# Side-chain swaps in an antibody Fv against an SRPBCC family protein

The target is an SRPBCC family protein from Bacteroidota.

Target sequence, possibly a single domain (residues cited without a prefix): MTEIKSNKSCITMPISEVYAYLSVPANYEVLMPSTVRSFIATDDSATLDIQGLGSVVLAITERNEPTNIVMLPQNKVPFKFDLQWHLKSLSENETEVQAVINAELNFMMKMMAEKLLTDFLNVQVHKLSGHLK

Starting Fv (heavy chain H: and light chain L:, each numbered sequentially): VH: EVQLQESGPSLVKPSQTLSLTCSVTGDSVTDDLWSWIRKFPGNKLEYMGYIGPFGSTYYHPSLKSRISITRDTSKNQHYLQLSSVTTEDTATYYCANHLFTYWGEGTLVTVSA VL: DIVLTQSPATLSVTPGDSVSLSCRASQSISSQLHWYQQKSHESPRLLIKYASFRASGIPSRFSGSGSGTDFTLSINSVETEDFGMYFCQQRRSLPRTFGGGTKLEIK

Here is the predicted structure of the unmutated complex.
Amino acid sequence: MTEIKSNKSCITMPISEVYAYLSVPANYEVLMPSTVRSFIATDDSATLDIQGLGSVVLAITERNEPTNIVMLPQNKVPFKFDLQWHLKSLSENETEVQAVINAELNFMMKMMAEKLLTDFLNVQVHKLSGHLK
Amino acid sequence: EVQLQESGPSLVKPSQTLSLTCSVTGDSVTDDLWSWIRKFPGNKLEYMGYIGPFGSTYYHPSLKSRISITRDTSKNQHYLQLSSVTTEDTATYYCANHLFTYWGEGTLVTVSA
Amino acid sequence: DIVLTQSPATLSVTPGDSVSLSCRASQSISSQLHWYQQKSHESPRLLIKYASFRASGIPSRFSGSGSGTDFTLSINSVETEDFGMYFCQQRRSLPRTFGGGTKLEIK
Repeated sequence: MTEIKSNKSCITMPISEVYAYLSVPANYEVLMPSTVRSFIATDDSATLDIQGLGSVVLAITERNEPTNIVMLPQNKVPFKFDLQWHLKSLSENETEVQAVINAELNFMMKMMAEKLLTDFLNVQVHKLSGHLK
Repeated sequence: EVQLQESGPSLVKPSQTLSLTCSVTGDSVTDDLWSWIRKFPGNKLEYMGYIGPFGSTYYHPSLKSRISITRDTSKNQHYLQLSSVTTEDTATYYCANHLFTYWGEGTLVTVSA
Repeated sequence: DIVLTQSPATLSVTPGDSVSLSCRASQSISSQLHWYQQKSHESPRLLIKYASFRASGIPSRFSGSGSGTDFTLSINSVETEDFGMYFCQQRRSLPRTFGGGTKLEIK
């Protein structure tokens, strides 16, 4: 199991407010990198069309308020993975966020995909701070 | 500072298409989800739908057969079209960003013969 | 669609009174409820985000509480500029829906 982590980002906002934003799939559309060609949200899921990878249906399957959100693919995908958001309160008005993909990647997939997945997560974390403020 | 301004005709005849423009300054129309909301006489608010950064749209199910939201990125504008209007579509129409932190001034559209 | 029921429909008060406005959701929306103020001839103004977080520039006399289905907007010591309409809005489910509003008026 390969763990792929975004940069940590500090957001000047209470943890419960950041969590509430991240717990709604429609809010992720503005966070997507340009490699995502379409984004369709339901109340608990999003369908992403990712250039080079195809269609992925991600659903929020665990809402561990206020610190953790777990997303799982709902359709057939090339490799088994989850996507998680981790939130940590640094102070009353400061929250640390980090996105993590845990994936079953063989050596070839890891060599080809690790940077792309890291960049995918880092774009979302970067855009999050701009859209919350 | 983000600012939004609606524009378009204030009077539309039944069965015609209502067409409105939202002009955005201080942000790019490609950087947010941009929504239309209307307020009926009697103070009832209705969320109509949005257009997102990739041009995809969401429409309220009750309007899905009549509504179209589009954009022109070179003009930094997005547009509402509502076809086959009736007097029940008389309302003040607002555009807003995704989180509704910024609203346009609103424009009253009266549907009357 | 998630229905939001606001009560009372009208609340008549004297400046200086403290008041509470109710919003009830037809199903749980967690904390995905926002409050807006709309004065005559103005656009809606965001007051409270996610049930309890004041938006930028909102006076501390405004506060929100609740989770699940029952939510309250409180105004401590109403000022003359506070009279107008108040709407709740849920963001848990599409379509986004609004409550029917509470009119806060001078007694």

Every structure and binding outcome here comes from computation rather than experiment.

## 1. H:L33G

H:L33, in CDR-H1, rests against E29 and V30 in a helical part of the target. Swapping it for glycine is predicted to impair binding severely, so the starting design remains the baseline. The mutant cannot be placed reliably on the target. Removing the whole side chain probably leaves a gap and may also loosen the loop.

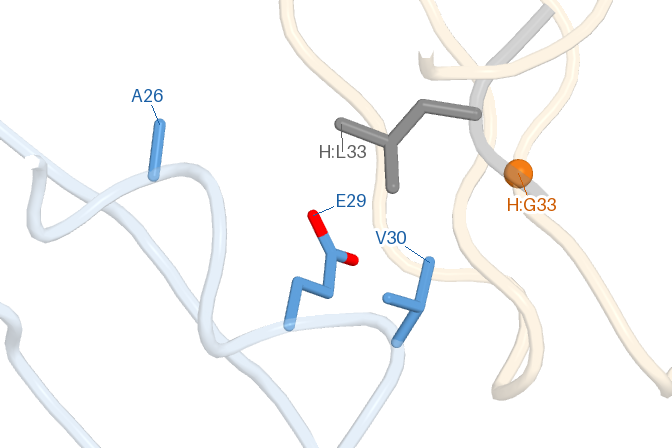
H:L33G beside A26, E29 and V30, with the old side chain in gray, the new residue in orange and target residues in blue. Each close-up shows one of several predicted models, with close polar atoms joined by dashes; some don't hold up in repeat predictions, and the text doesn't count them.

## 2. L:S30D

L:S30, in CDR-L1, only grazes E65. Aspartate here is expected to enhance affinity, and the mutant becomes the baseline.

L:D30 has no stable partner on the target. Elsewhere, the backbone hydrogen bond from H:D31 to H131 and the contact between L:Y50 and Y21 disappear. The contacts do not explain the gain, although a longer-range effect of the negative charge is possible.

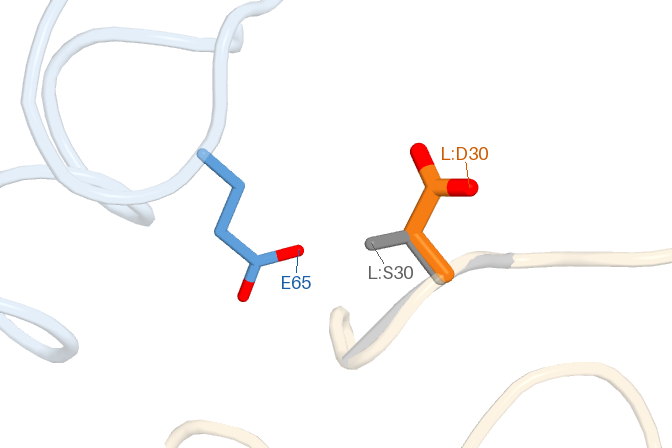
L:S30D with target residue E65.

## 3. H:L33I

In the current baseline, H:L33 lies against E29 alone. The swap to its isomer isoleucine is predicted to improve binding and is carried forward.

H:I33 touches both E29 and V30, and L:Y50 regains Y21, while H:S56 loses a hydrogen bond to the F39 backbone. Isoleucine branches closer to the backbone than leucine, which may fit the helix better in this particular sequence context.

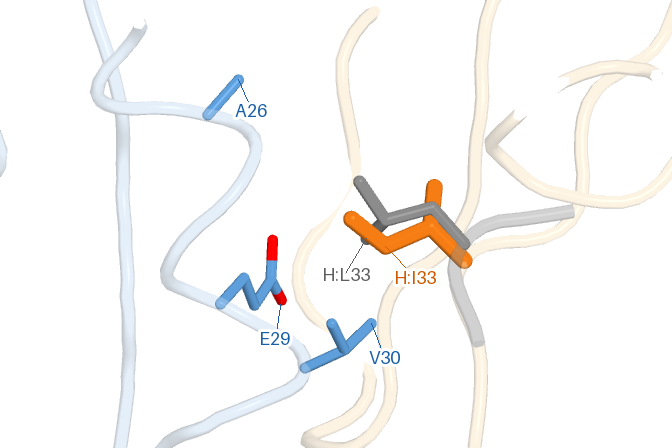
H:L33I with target residues A26, E29 and V30.

## 4. L:D30S

This swap restores serine in CDR-L1, where L:D30 makes no lasting contact with the target. The reversal is expected to reduce affinity, and aspartate stays. Serine finds no steady partner either. Aspartate is thus preferred in two backgrounds, which suggests an effect of charge rather than direct contact.

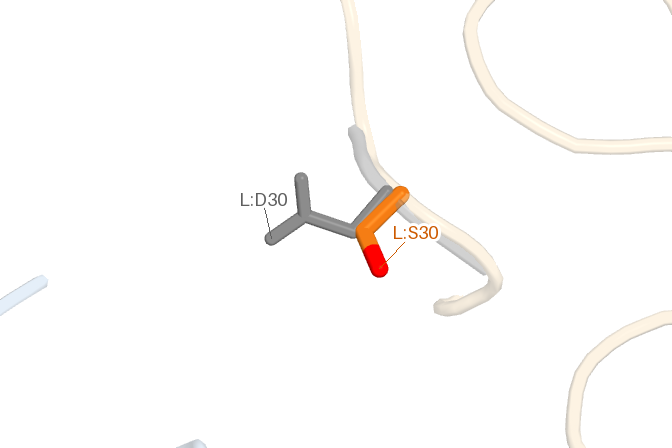
L:D30S, with no target residue near enough to be drawn.

## 5. H:P53A

H:P53, in CDR-H2, sits against E29 and V30. With alanine in its place, predicted binding is essentially unchanged, and the baseline keeps proline. H:A53 gives up that packing but forms a backbone hydrogen bond to E29. Unlike proline, alanine has a backbone NH to donate, and the new bond may offset the loss of the ring.

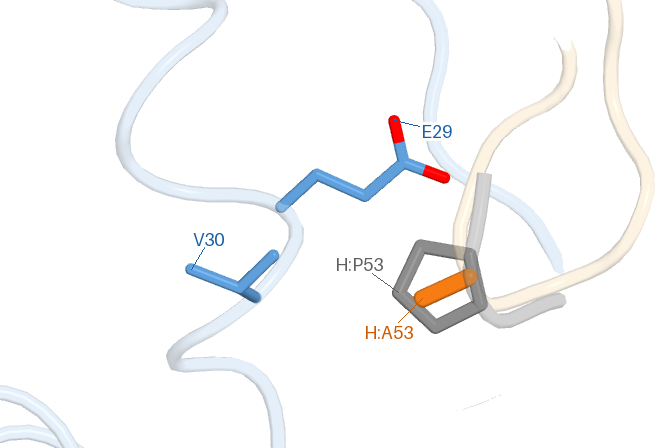
H:P53A with target residues E29 and V30.

## 6. H:P53A + H:F54K

Two CDR-H2 neighbors change together: H:P53, which touches E29 and V30, and H:F54, which touches E29, M32 and V36. The double swap is predicted to improve binding, and both changes enter the baseline.

Each new residue forms a backbone hydrogen bond to E29, and H:A53 also rests on E29 and V30. H:K54 lies along E29, M32, V36, S38 and F39 and hydrogen-bonds to the backbone of M32, P33 and V36. L:Y50 loses its contact with Y21.

Lysine's amino group can donate hydrogen bonds to the carbonyls of this target loop, which a phenyl ring cannot do. Because H:P53A alone is neutral, the gain probably depends on lysine, though it may need the alanine beside it.

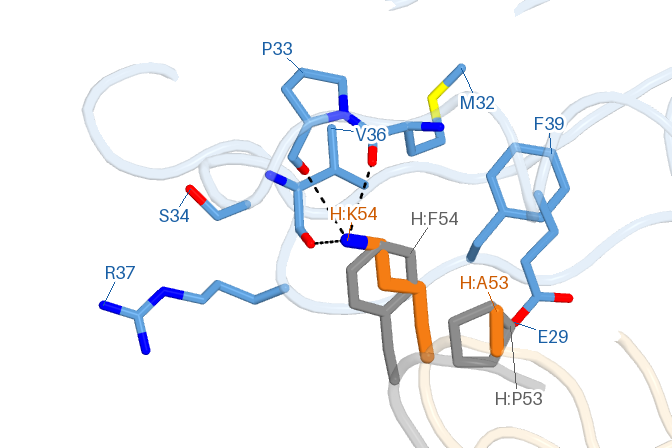
H:P53A + H:F54K with target residues E29, M32, P33, S34, V36, R37 and F39.

## 7. L:S31H

Histidine replaces L:S31, a CDR-L1 residue with no persistent target contact. Expected affinity stays about the same, and the swap is not kept. H-bonding to E65 appears with L:H31, but it may do little more than replace bonds that both side chains would otherwise make with water.

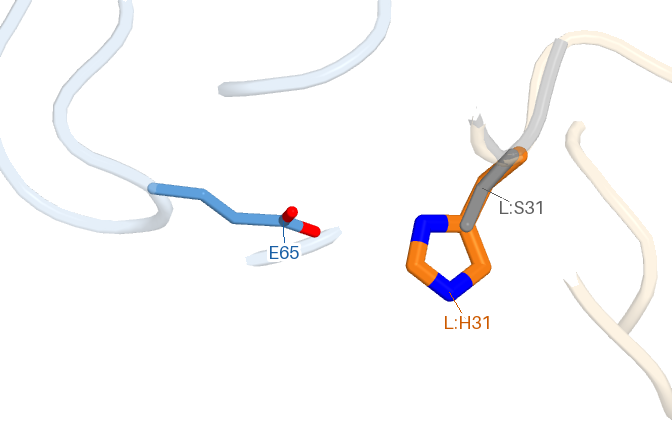
L:S31H with target residue E65.

## 8. H:I33Q

This mutant puts polar glutamine in CDR-H1, where H:I33 meets E29 and V30. It is predicted to leave binding much as it is, so isoleucine remains.

H:Q33 only brushes A26 and V30, while H:H98 in CDR-H3 gains packing against N27. That contact may compensate, or close hydrophobic packing at H:33 may be dispensable in this background as long as a side chain occupies the space.

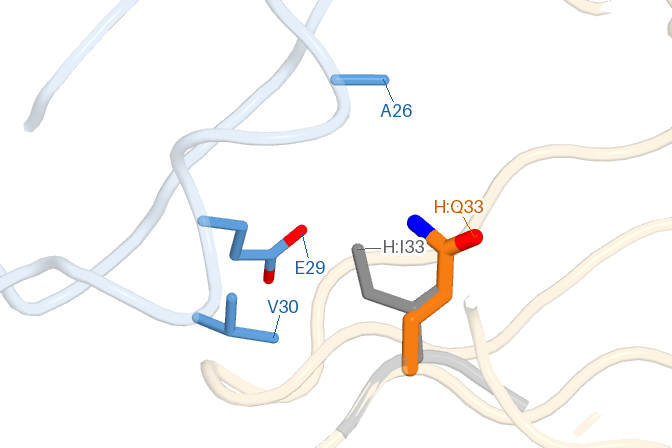
H:I33Q with target residues A26, E29 and V30.

## 9. H:I33L

H:I33, in contact with E29 and V30, reverts to the original leucine. No clear change in affinity is expected, and the baseline stands. H:L33 reaches only E29. The advantage of isoleucine in mutant 3 therefore seems to depend on context, perhaps mattering less once the altered CDR-H2 holds the same part of the target.

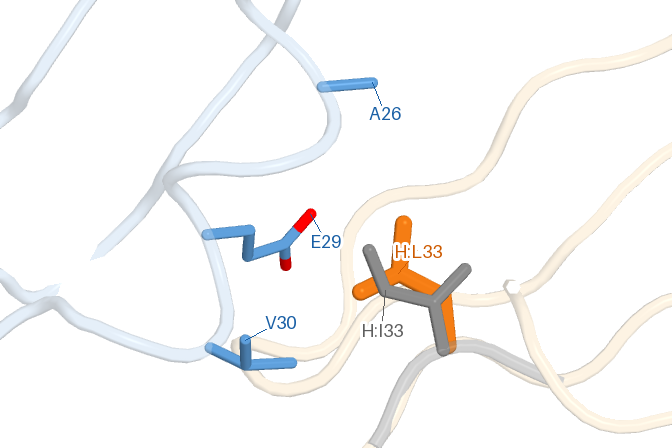
H:I33L with target residues A26, E29 and V30.

## 10. L:L94F

L:L94, in CDR-L3, hydrogen-bonds through its backbone to D43. Phenylalanine is predicted neither to improve nor to impair binding and is not adopted. L:F94 keeps the bond and adds contacts with A41 and T42, and L:Y50 again meets Y21. The backbone bond, available to either residue, may matter more here than side-chain bulk.

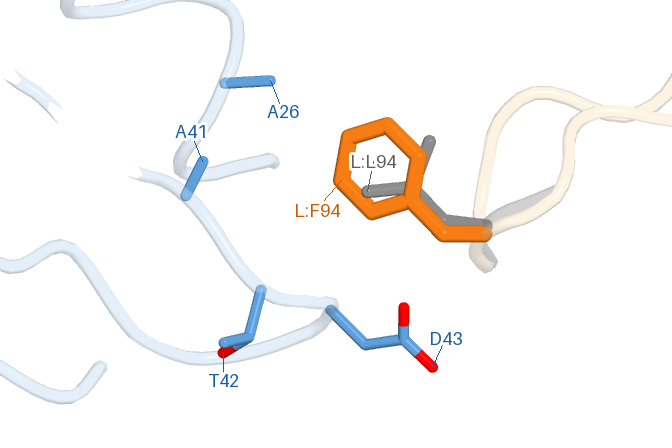
L:L94F with target residues A26, A41, T42 and D43.

## 11. L:D30E

This swap lengthens the acidic side chain of L:D30, which has no steady target partner. Predicted affinity holds level, and the baseline retains aspartate. L:E30 makes only glancing contact with R63. That glutamate can stand in for aspartate, whereas serine cannot, fits a loose electrostatic role, possibly attraction to R63.

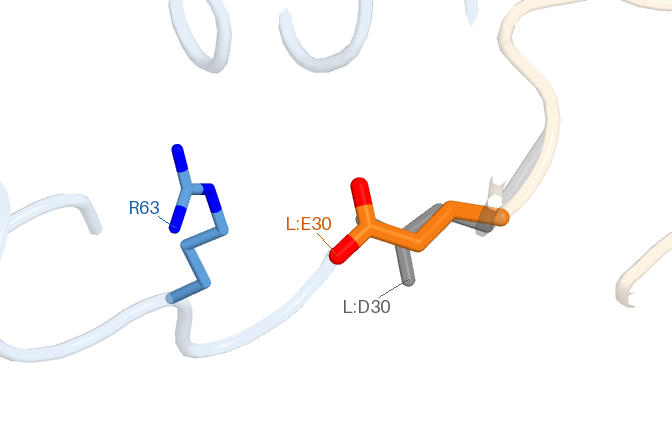
L:D30E with target residue R63.

## 12. L:R92K

L:R92, in CDR-L3, forms a salt bridge with D44 and a hydrogen bond to the D43 backbone, while lying near the like-charged R63. Lysine at this position is expected to reduce affinity, so arginine is retained.

L:K92 loses both interactions and merely skims D43, although L:Y50 recovers Y21. Positive charge alone appears insufficient. Arginine's longer reach and broad guanidinium group probably let it engage both target residues at once.

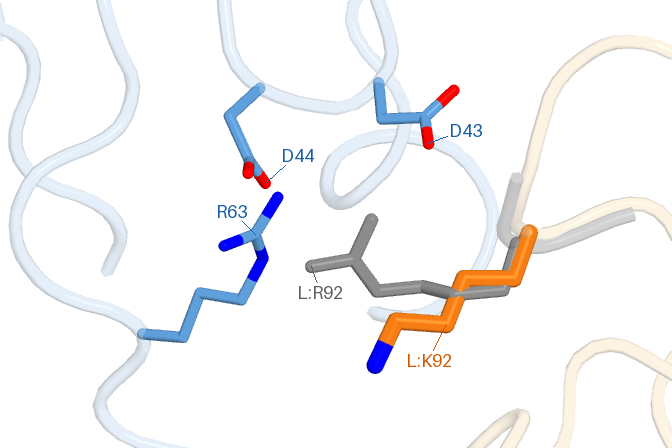
L:R92K with target residues D43, D44 and R63.

## 13. L:R92H

Histidine now replaces L:R92, the partner of D44 and the D43 backbone. The swap is predicted to impair binding and is discarded. L:H92 scarcely reaches D43, and the return of the L:Y50 contact with Y21 does not make up the loss. Shorter and mostly uncharged, histidine seems no more able than lysine to span this acidic loop.

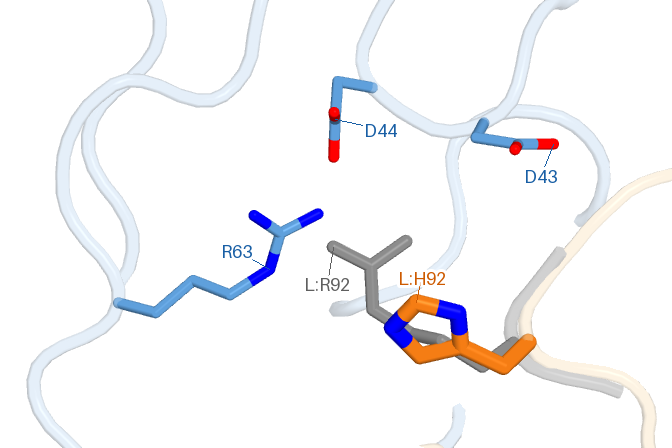
L:R92H with target residues D43, D44 and R63.

## 14. H:S56P

H:S56, in CDR-H2, makes only light contact with F39 and I40 in the baseline. The proline mutant is expected to bind about equally well, and serine stays. H:P56 settles against S38 and I40, but this added packing brings no evident benefit.

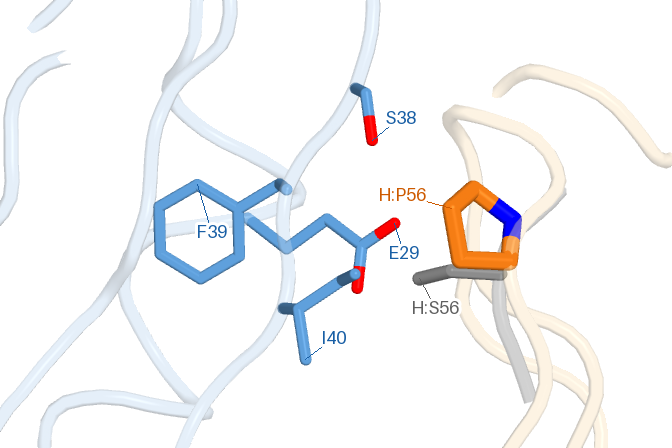
H:S56P with target residues E29, S38, F39 and I40.

## Final design and target preferences

The best design is mutant 6, which carries H:L33I + H:P53A + H:F54K + L:S30D. It has a confidently modelled interface and is predicted to improve binding greatly over the starting Fv.

Final sequence: VH: EVQLQESGPSLVKPSQTLSLTCSVTGDSVTDDIWSWIRKFPGNKLEYMGYIGAKGSTYYHPSLKSRISITRDTSKNQHYLQLSSVTTEDTATYYCANHLFTYWGEGTLVTVSA VL: DIVLTQSPATLSVTPGDSVSLSCRASQSIDSQLHWYQQKSHESPRLLIKYASFRASGIPSRFSGSGSGTDFTLSINSVETEDFGMYFCQQRRSLPRTFGGGTKLEIK

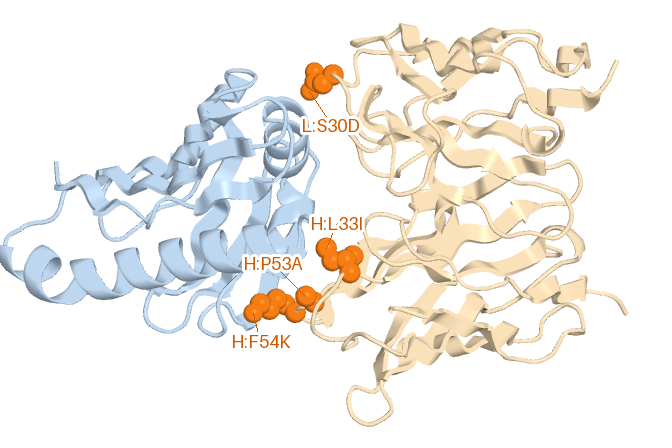
The final complex, with the target in pale blue, the binder in pale orange and side chains that differ from the start as orange spheres.

On the heavy chain, the predictions favor H:K54 together with H:A53, pairing backbone bonds to E29 with a long side chain that donates hydrogen bonds to the target loop from M32 to V36. H:33 appears to need a substantial side chain next to E29 and V30. Isoleucine, leucine and glutamine perform similarly once CDR-H2 is changed.

On the light chain, they favor arginine at L:92, facing D43 and D44, and either acidic residue at L:30.

Several positions are never varied, so their modelled roles remain untested. H:H98 hydrogen-bonds to N27, H:L99 rests on Y21, L:Q32 bonds to S23 and the A20 backbone, and L:S93 bonds to D43. L:K49 forms a salt bridge with E17, against which the aromatic L:Y50 and L:F53 also lie.

The predictions argue against glycine at H:33, lysine or histidine at L:92, and serine at L:30. Added contacts from L:S31H, L:L94F and H:S56P leave expected affinity about where it is, so a new contact alone is weak grounds for keeping a swap.